Mutating a minibinder against a BLUF domain-containing protein

The target is a BLUF domain-containing protein from an unclassified member of the Hydrogenophilales. The surface covered by the binder combines a helix, nearby strands and surrounding loops, mixing nonpolar patches with charged side chains. The 64-residue minibinder meets it mainly through an N-terminal loop and two helices.

Target sequence: MPAPYQLIYLSCLDPATSPARVAEIVQAARLKNERHQIRSVIVFDGWRFCQYLEGSQAAVSGLFSRICADSRHTDVRLLFEAVFSEPGRLATRNLSYALCHDHSLDRMESLRGVDALGQLQSLLPTFDLEP

Starting binder: MRRPPRLLTPEEEAFLVALALFAEVFGVDSPEYREARDQYERVYDGDGSSADMVALINRLERKV

All structures and binding effects here are computed, so they are plausible estimates rather than measurements. Each round mutates the best design so far, and only predicted improvements are carried forward.

1. Leu8→Arg replaces a binder loop residue that touches target Asp45, Gly46 and His101 and shares a backbone hydrogen bond with Asp45. If it is engineered in, the target is predicted to find the binder a looser partner. Arginine bonds to the Asp45 backbone, but the pose shifts and binder Leu7 loses contacts, suggesting that nonpolar packing suits this position better.

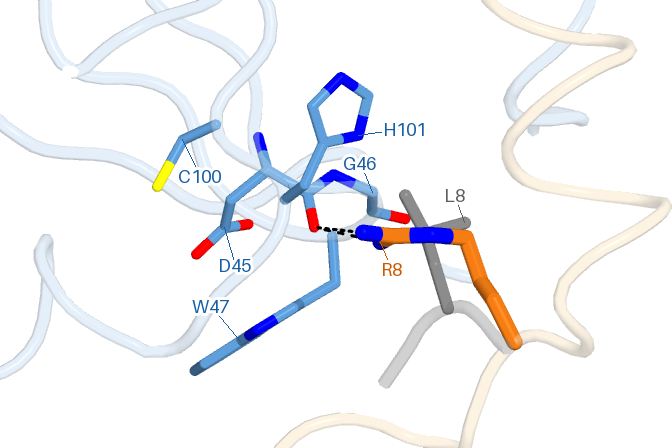
Leu8→Arg near target Asp45, Gly46 and His101, with the old binder overlaid on the new pose, the old side chain gray, the new one orange and target residues blue. In every panel, a dashed line is a polar contact in that particular model; the description keeps to bonds found in a majority of the models.

2. Leu8→Pro alters the same leucine. With the binder so modified, its predicted affinity falls. Proline touches only target Gly46, and the backbone hydrogen bond disappears, perhaps because proline has no amide hydrogen to donate.

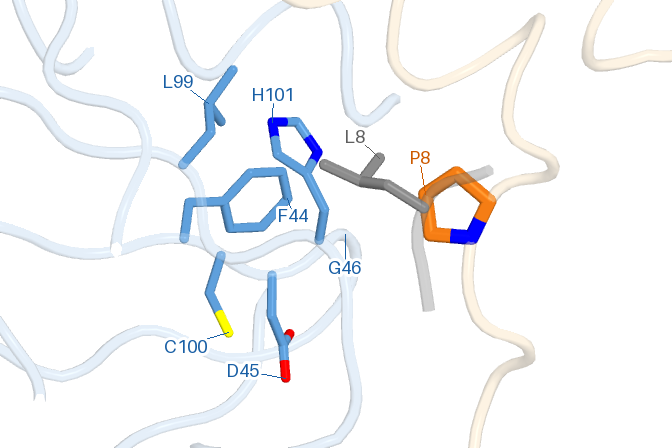
Leu8→Pro near target Asp45, Gly46 and His101.

3. Tyr44→Trp enlarges a residue in the binder's second helix that rests on target Pro19. Introducing it raises predicted affinity, and it is kept. Tryptophan stays on Pro19, while binder Pro10 gains contact with target His101. The broader aromatic face probably covers the proline ring better.

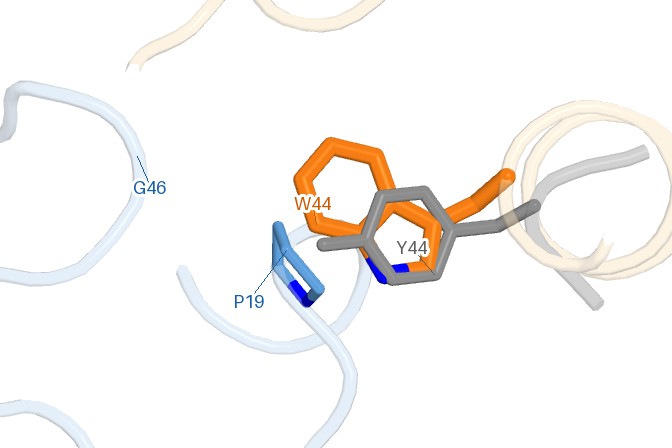
Tyr44→Trp near target Pro19 and Gly46.

4. Pro10→Thr/Trp44→Val changes a residue in each helix, touching target His101 and Pro19 respectively. The pair is predicted to render the binder far less potent at binding. Threonine only grazes His101, and valine finds no stable contact. Lost ring packing is a likely cause, though either mutation could be responsible.

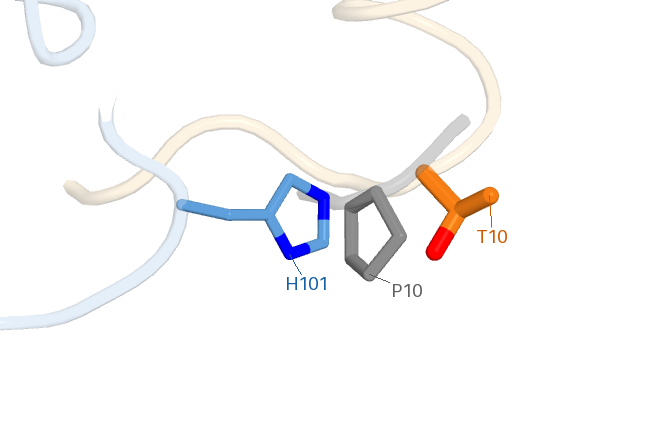
Pro10→Thr near target His101.

5. Val17→Lys adds a charge where the first helix touches target Glu130. The variant is predicted to behave much like the best design so far, so valine stays. Lysine meets target Leu99 and forms a salt bridge with Asp128, which may only repay the cost of ordering and desolvating it.

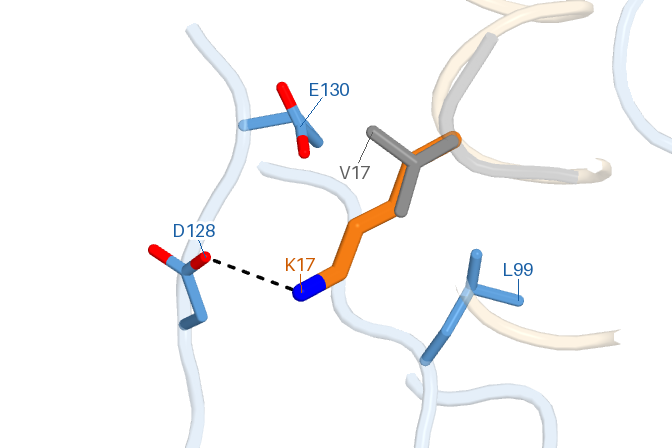
Val17→Lys near target Leu99, Asp128 and Glu130.

6. Arg37→Met removes a second-helix charge that pairs with target Glu24 but lies against the like-charged Arg21. With this mutation, the target is expected to find the binder a far looser partner. Methionine touches target Ala20 and Arg21, but losing the salt bridge apparently outweighs any relief from repulsion.

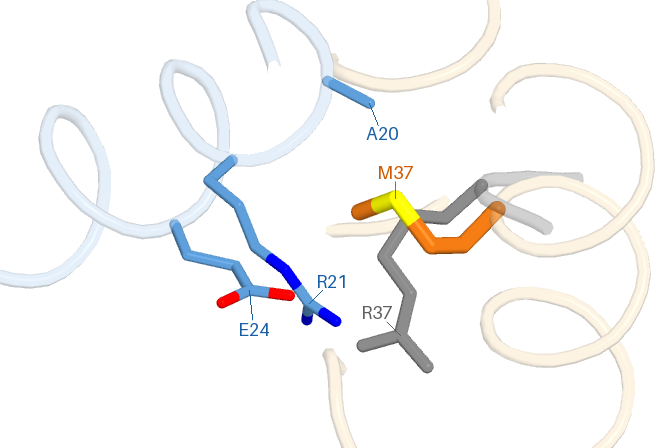
Arg37→Met near target Ala20, Arg21 and Glu24.

7. Glu13→Tyr/Glu41→Met replaces an acid in each helix. Binder Glu13 touches target Leu99 and Asp128 and hydrogen-bonds to His101, while binder Glu41 bonds to target Ser18 and pairs with Arg21. Through these mutations, modelled affinity falls. Tyrosine now bonds to Asp128, and methionine touches target Ser18 and Ala20. The original polar links may be worth more, but the two effects cannot be separated.

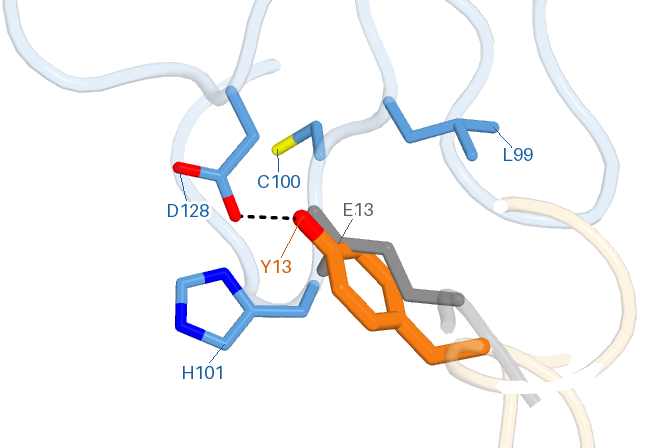
Glu13→Tyr near target Leu99, His101 and Asp128.

8. Met1→Lys changes the binder's first residue, which has no lasting target contact. Introducing it leaves predicted affinity about the same, and methionine stays. Lysine only brushes target Pro15 and Ala16, so neither residue seems to contribute much in this pose.

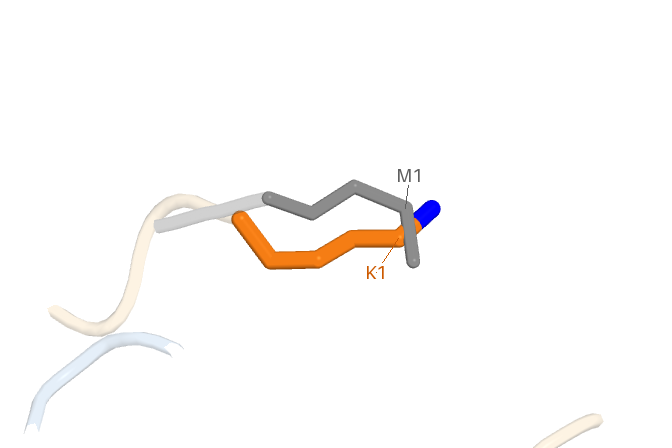
Met1→Lys, with no target residue close enough to draw.

9. Arg37→Lys keeps the positive charge that pairs with target Glu24. It renders the binder far less potent in predicted binding. No reliable pose emerges, so contacts cannot explain the loss. Together with round 6, this suggests that arginine's reach and branched, hydrogen-bonding tip matter beyond its charge.

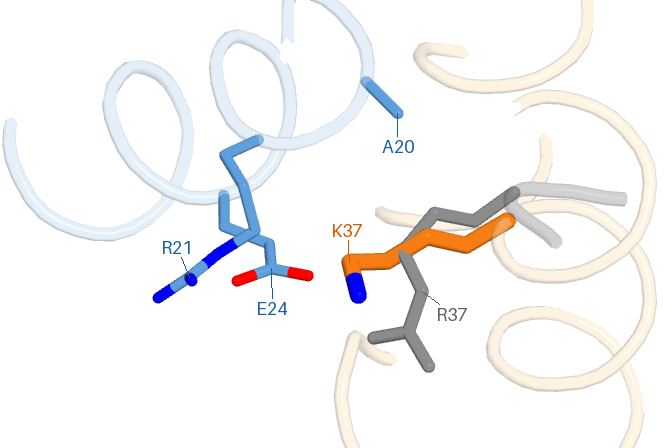
Arg37→Lys near target Ala20, Arg21 and Glu24.

10. Leu8→Pro/Ala20→Ile changes the loop leucine beside target Asp45 and a first-helix alanine on target Tyr97. The variant is modelled as an improved binder, and both mutations are kept. The pose shifts, with proline touching target Pro19 and Gly46, and isoleucine spanning target Ala23 and Tyr97. Since proline alone was unfavorable in an earlier design, the added bulk of isoleucine may drive the gain, though the pair could act together.

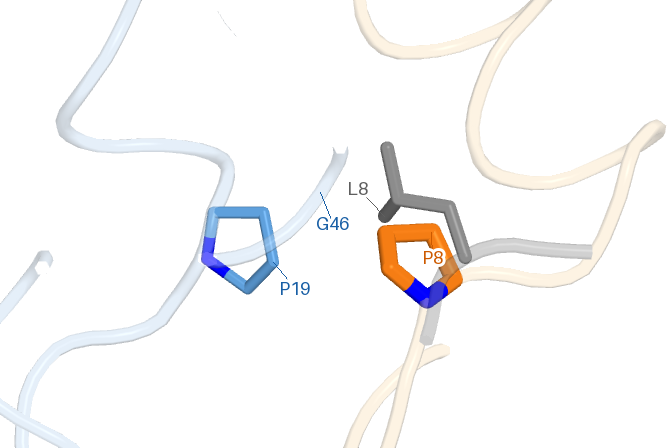
Leu8→Pro near target Pro19 and Gly46, with the old binder overlaid on the new pose.

11. Val28→Asn alters the loop between the helices, where valine touches target Glu24 and Gln27. If it is built in, the target should find the binder a looser partner, according to the prediction. Asparagine retains contact with Glu24 and hydrogen-bonds to Gln27, but this probably fails to replace valine's nonpolar packing.

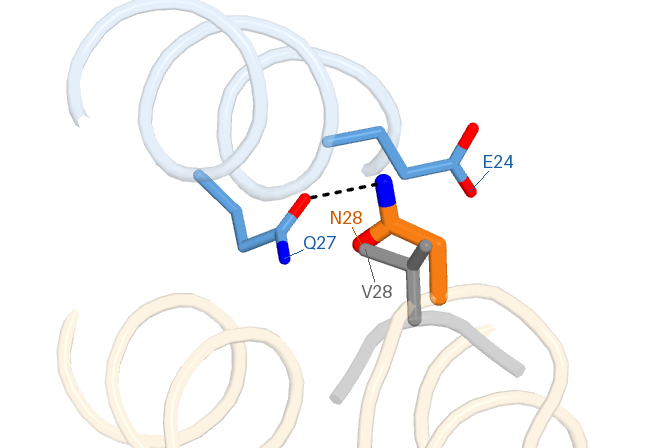
Val28→Asn near target Glu24 and Gln27.

12. Arg2→Lys/Ile20→Leu replaces a loop arginine that touches target Cys12 and pairs with Asp75, plus the isoleucine on target Ala23 and Tyr97. With both in place, predicted affinity holds about steady, and neither is kept. Lysine loses the salt bridge, while leucine additionally reaches target Val26. The effects may cancel, or both may be small.

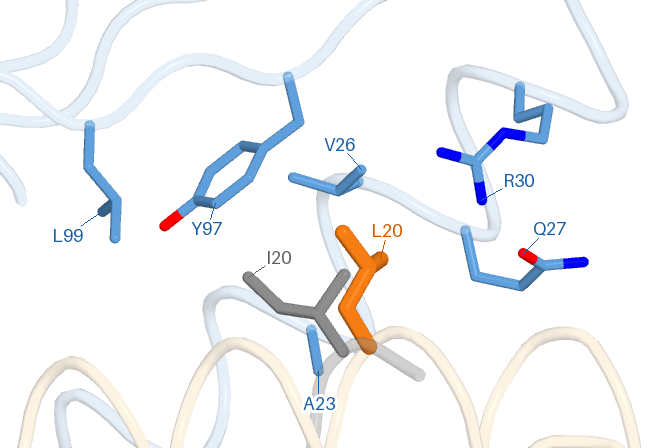
Ile20→Leu near target Ala23, Val26 and Tyr97.

13. Tyr40→Ile removes a second-helix ring lying against target Pro19 and Ala20. Introducing it sharply lowers computed affinity. Isoleucine scarcely reaches that alanine and the pose shifts, suggesting that the long, flat tyrosine helps seat the binder.

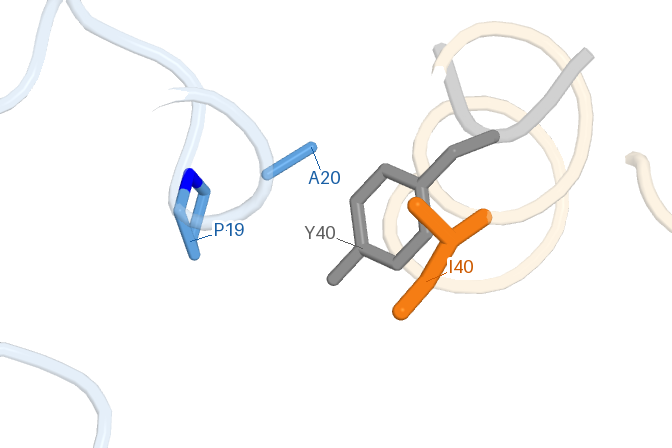
Tyr40→Ile near target Pro19 and Ala20.

14. Met1→Lys returns, now that methionine lies against target Leu10, Cys12, Trp47, Arg48, Arg77 and Glu109. It is predicted to render the binder more potent at binding, and it is kept. Lysine only skims target Pro15 and Ala16, but the pose shifts: binder Arg2 meets Pro15, and binder Arg3 forms a backbone hydrogen bond with it. The benefit probably comes from this rearrangement, and the contrast with round 8 shows how context can change a mutation's effect.

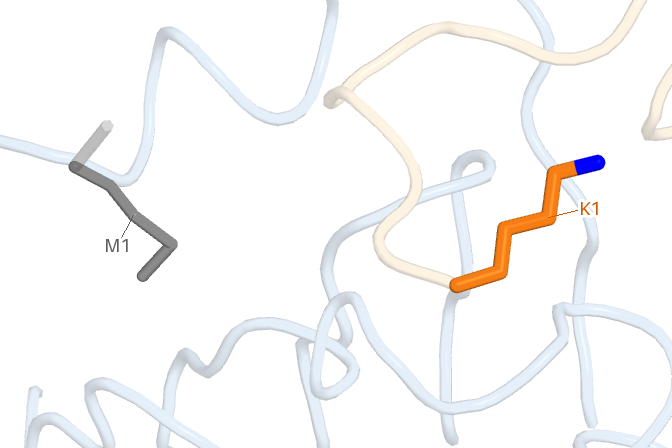
Met1→Lys, with the old binder overlaid on the new pose and no target residue close enough to draw.

15. Pro8→Ser replaces the loop proline, now nestled against target Asp45, Cys100 and His101. The variant is modelled as a severely compromised binder. Serine holds no stable contact, and binder Arg3 and Pro5 lose theirs. Proline likely supplies both packing and stiffness to this loop arrangement.

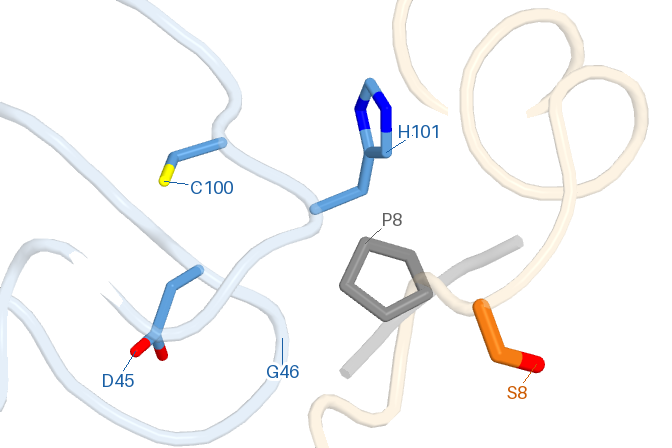
Pro8→Ser near target Asp45, Cys100 and His101.

16. Arg3→Val changes the loop residue that touches target Ser18 and bonds through its backbone to Pro15. If it is engineered in, the target is predicted to find the binder a much looser partner. Valine loses both contacts, and binder Leu7 leaves target Asp45 and His101 for Trp47. A short, branched side chain may not support the previous loop path.

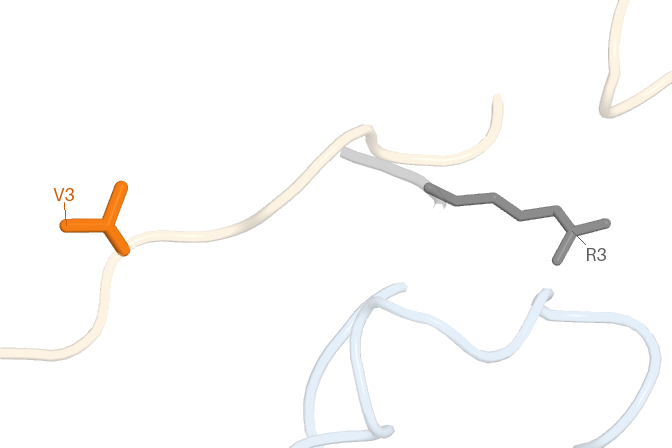
Arg3→Val, with the old binder overlaid on the new pose and no target residue close enough to draw.

17. Arg3→Asn puts a small polar residue at the same site beside target Pro15 and Ser18. With this change, predicted affinity falls, though less steeply than with valine. Asparagine also disengages and the loop rearranges similarly, suggesting that arginine's long side chain helps hold the backbone bond in place.

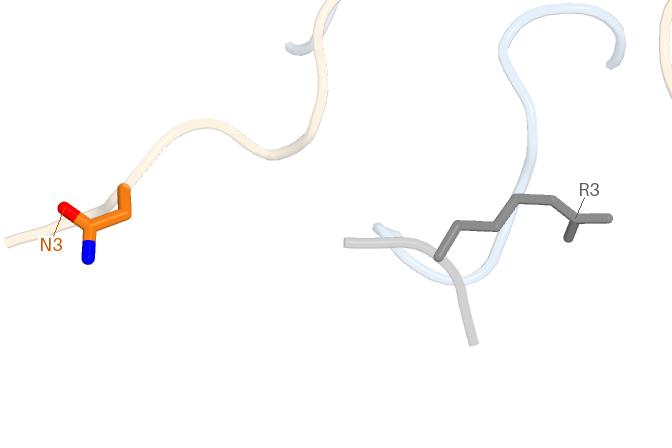
Arg3→Asn, with the old binder overlaid on the new pose and no target residue close enough to draw.

18. Glu41→His replaces the second-helix acid resting on target Ser18. Introducing it greatly lowers predicted affinity. Histidine keeps that contact and adds a hydrogen bond, so its own contacts do not explain the loss. Binder Arg2 and Arg3 let go of the target, however, hinting that histidine disturbs the neighboring loop.

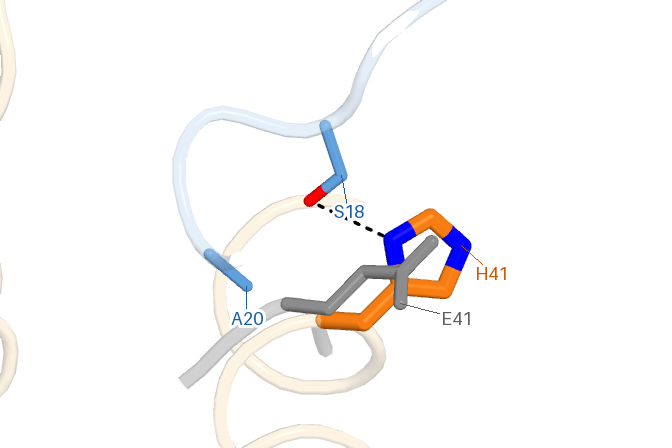
Glu41→His near target Ser18 and Ala20.

The best design overall comes from round 14 and carries Met1→Lys/Leu8→Pro/Ala20→Ile/Tyr44→Trp. It is predicted to bind far better than the starting binder, with a confidently modelled interface.

Final binder: KRRPPRLPTPEEEAFLVALILFAEVFGVDSPEYREARDQYERVWDGDGSSADMVALINRLERKV

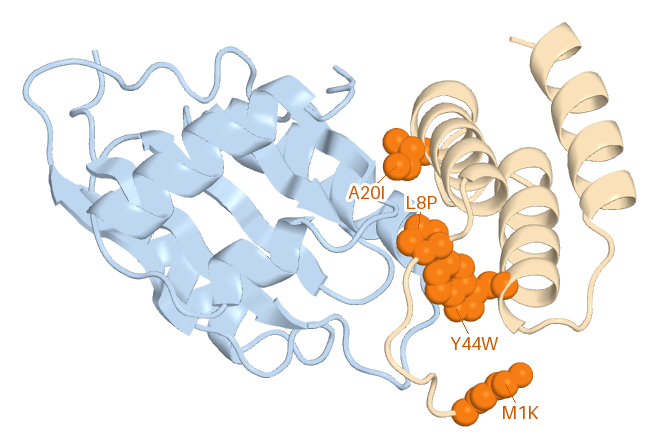
The final complex, with the target pale blue, the binder pale orange and side chains that differ from the start as orange spheres.

Against this target, the predictions favor large aromatic residues at binder positions 40 and 44, covering target Ala20 and Pro19. They favor arginine at 37 opposite target Glu24, and apparently a bulky aliphatic residue at 20 against target Ala23, Val26 and Tyr97. Valine at 28 and glutamate at 41 are worth retaining, as is probably glutamate at 13, which bonds to target His101.

In the binder's N-terminal loop, the favored arrangement has lysine at 1, arginine at 3 beside target Pro15 and Ser18, and proline at 8 when accompanied by the larger residue at 20. The predictions discourage shrinking the aromatics, replacing binder Arg37 even with lysine, shortening Arg3, putting polar residues at 8, or gaining a hydrogen bond at the expense of existing packing.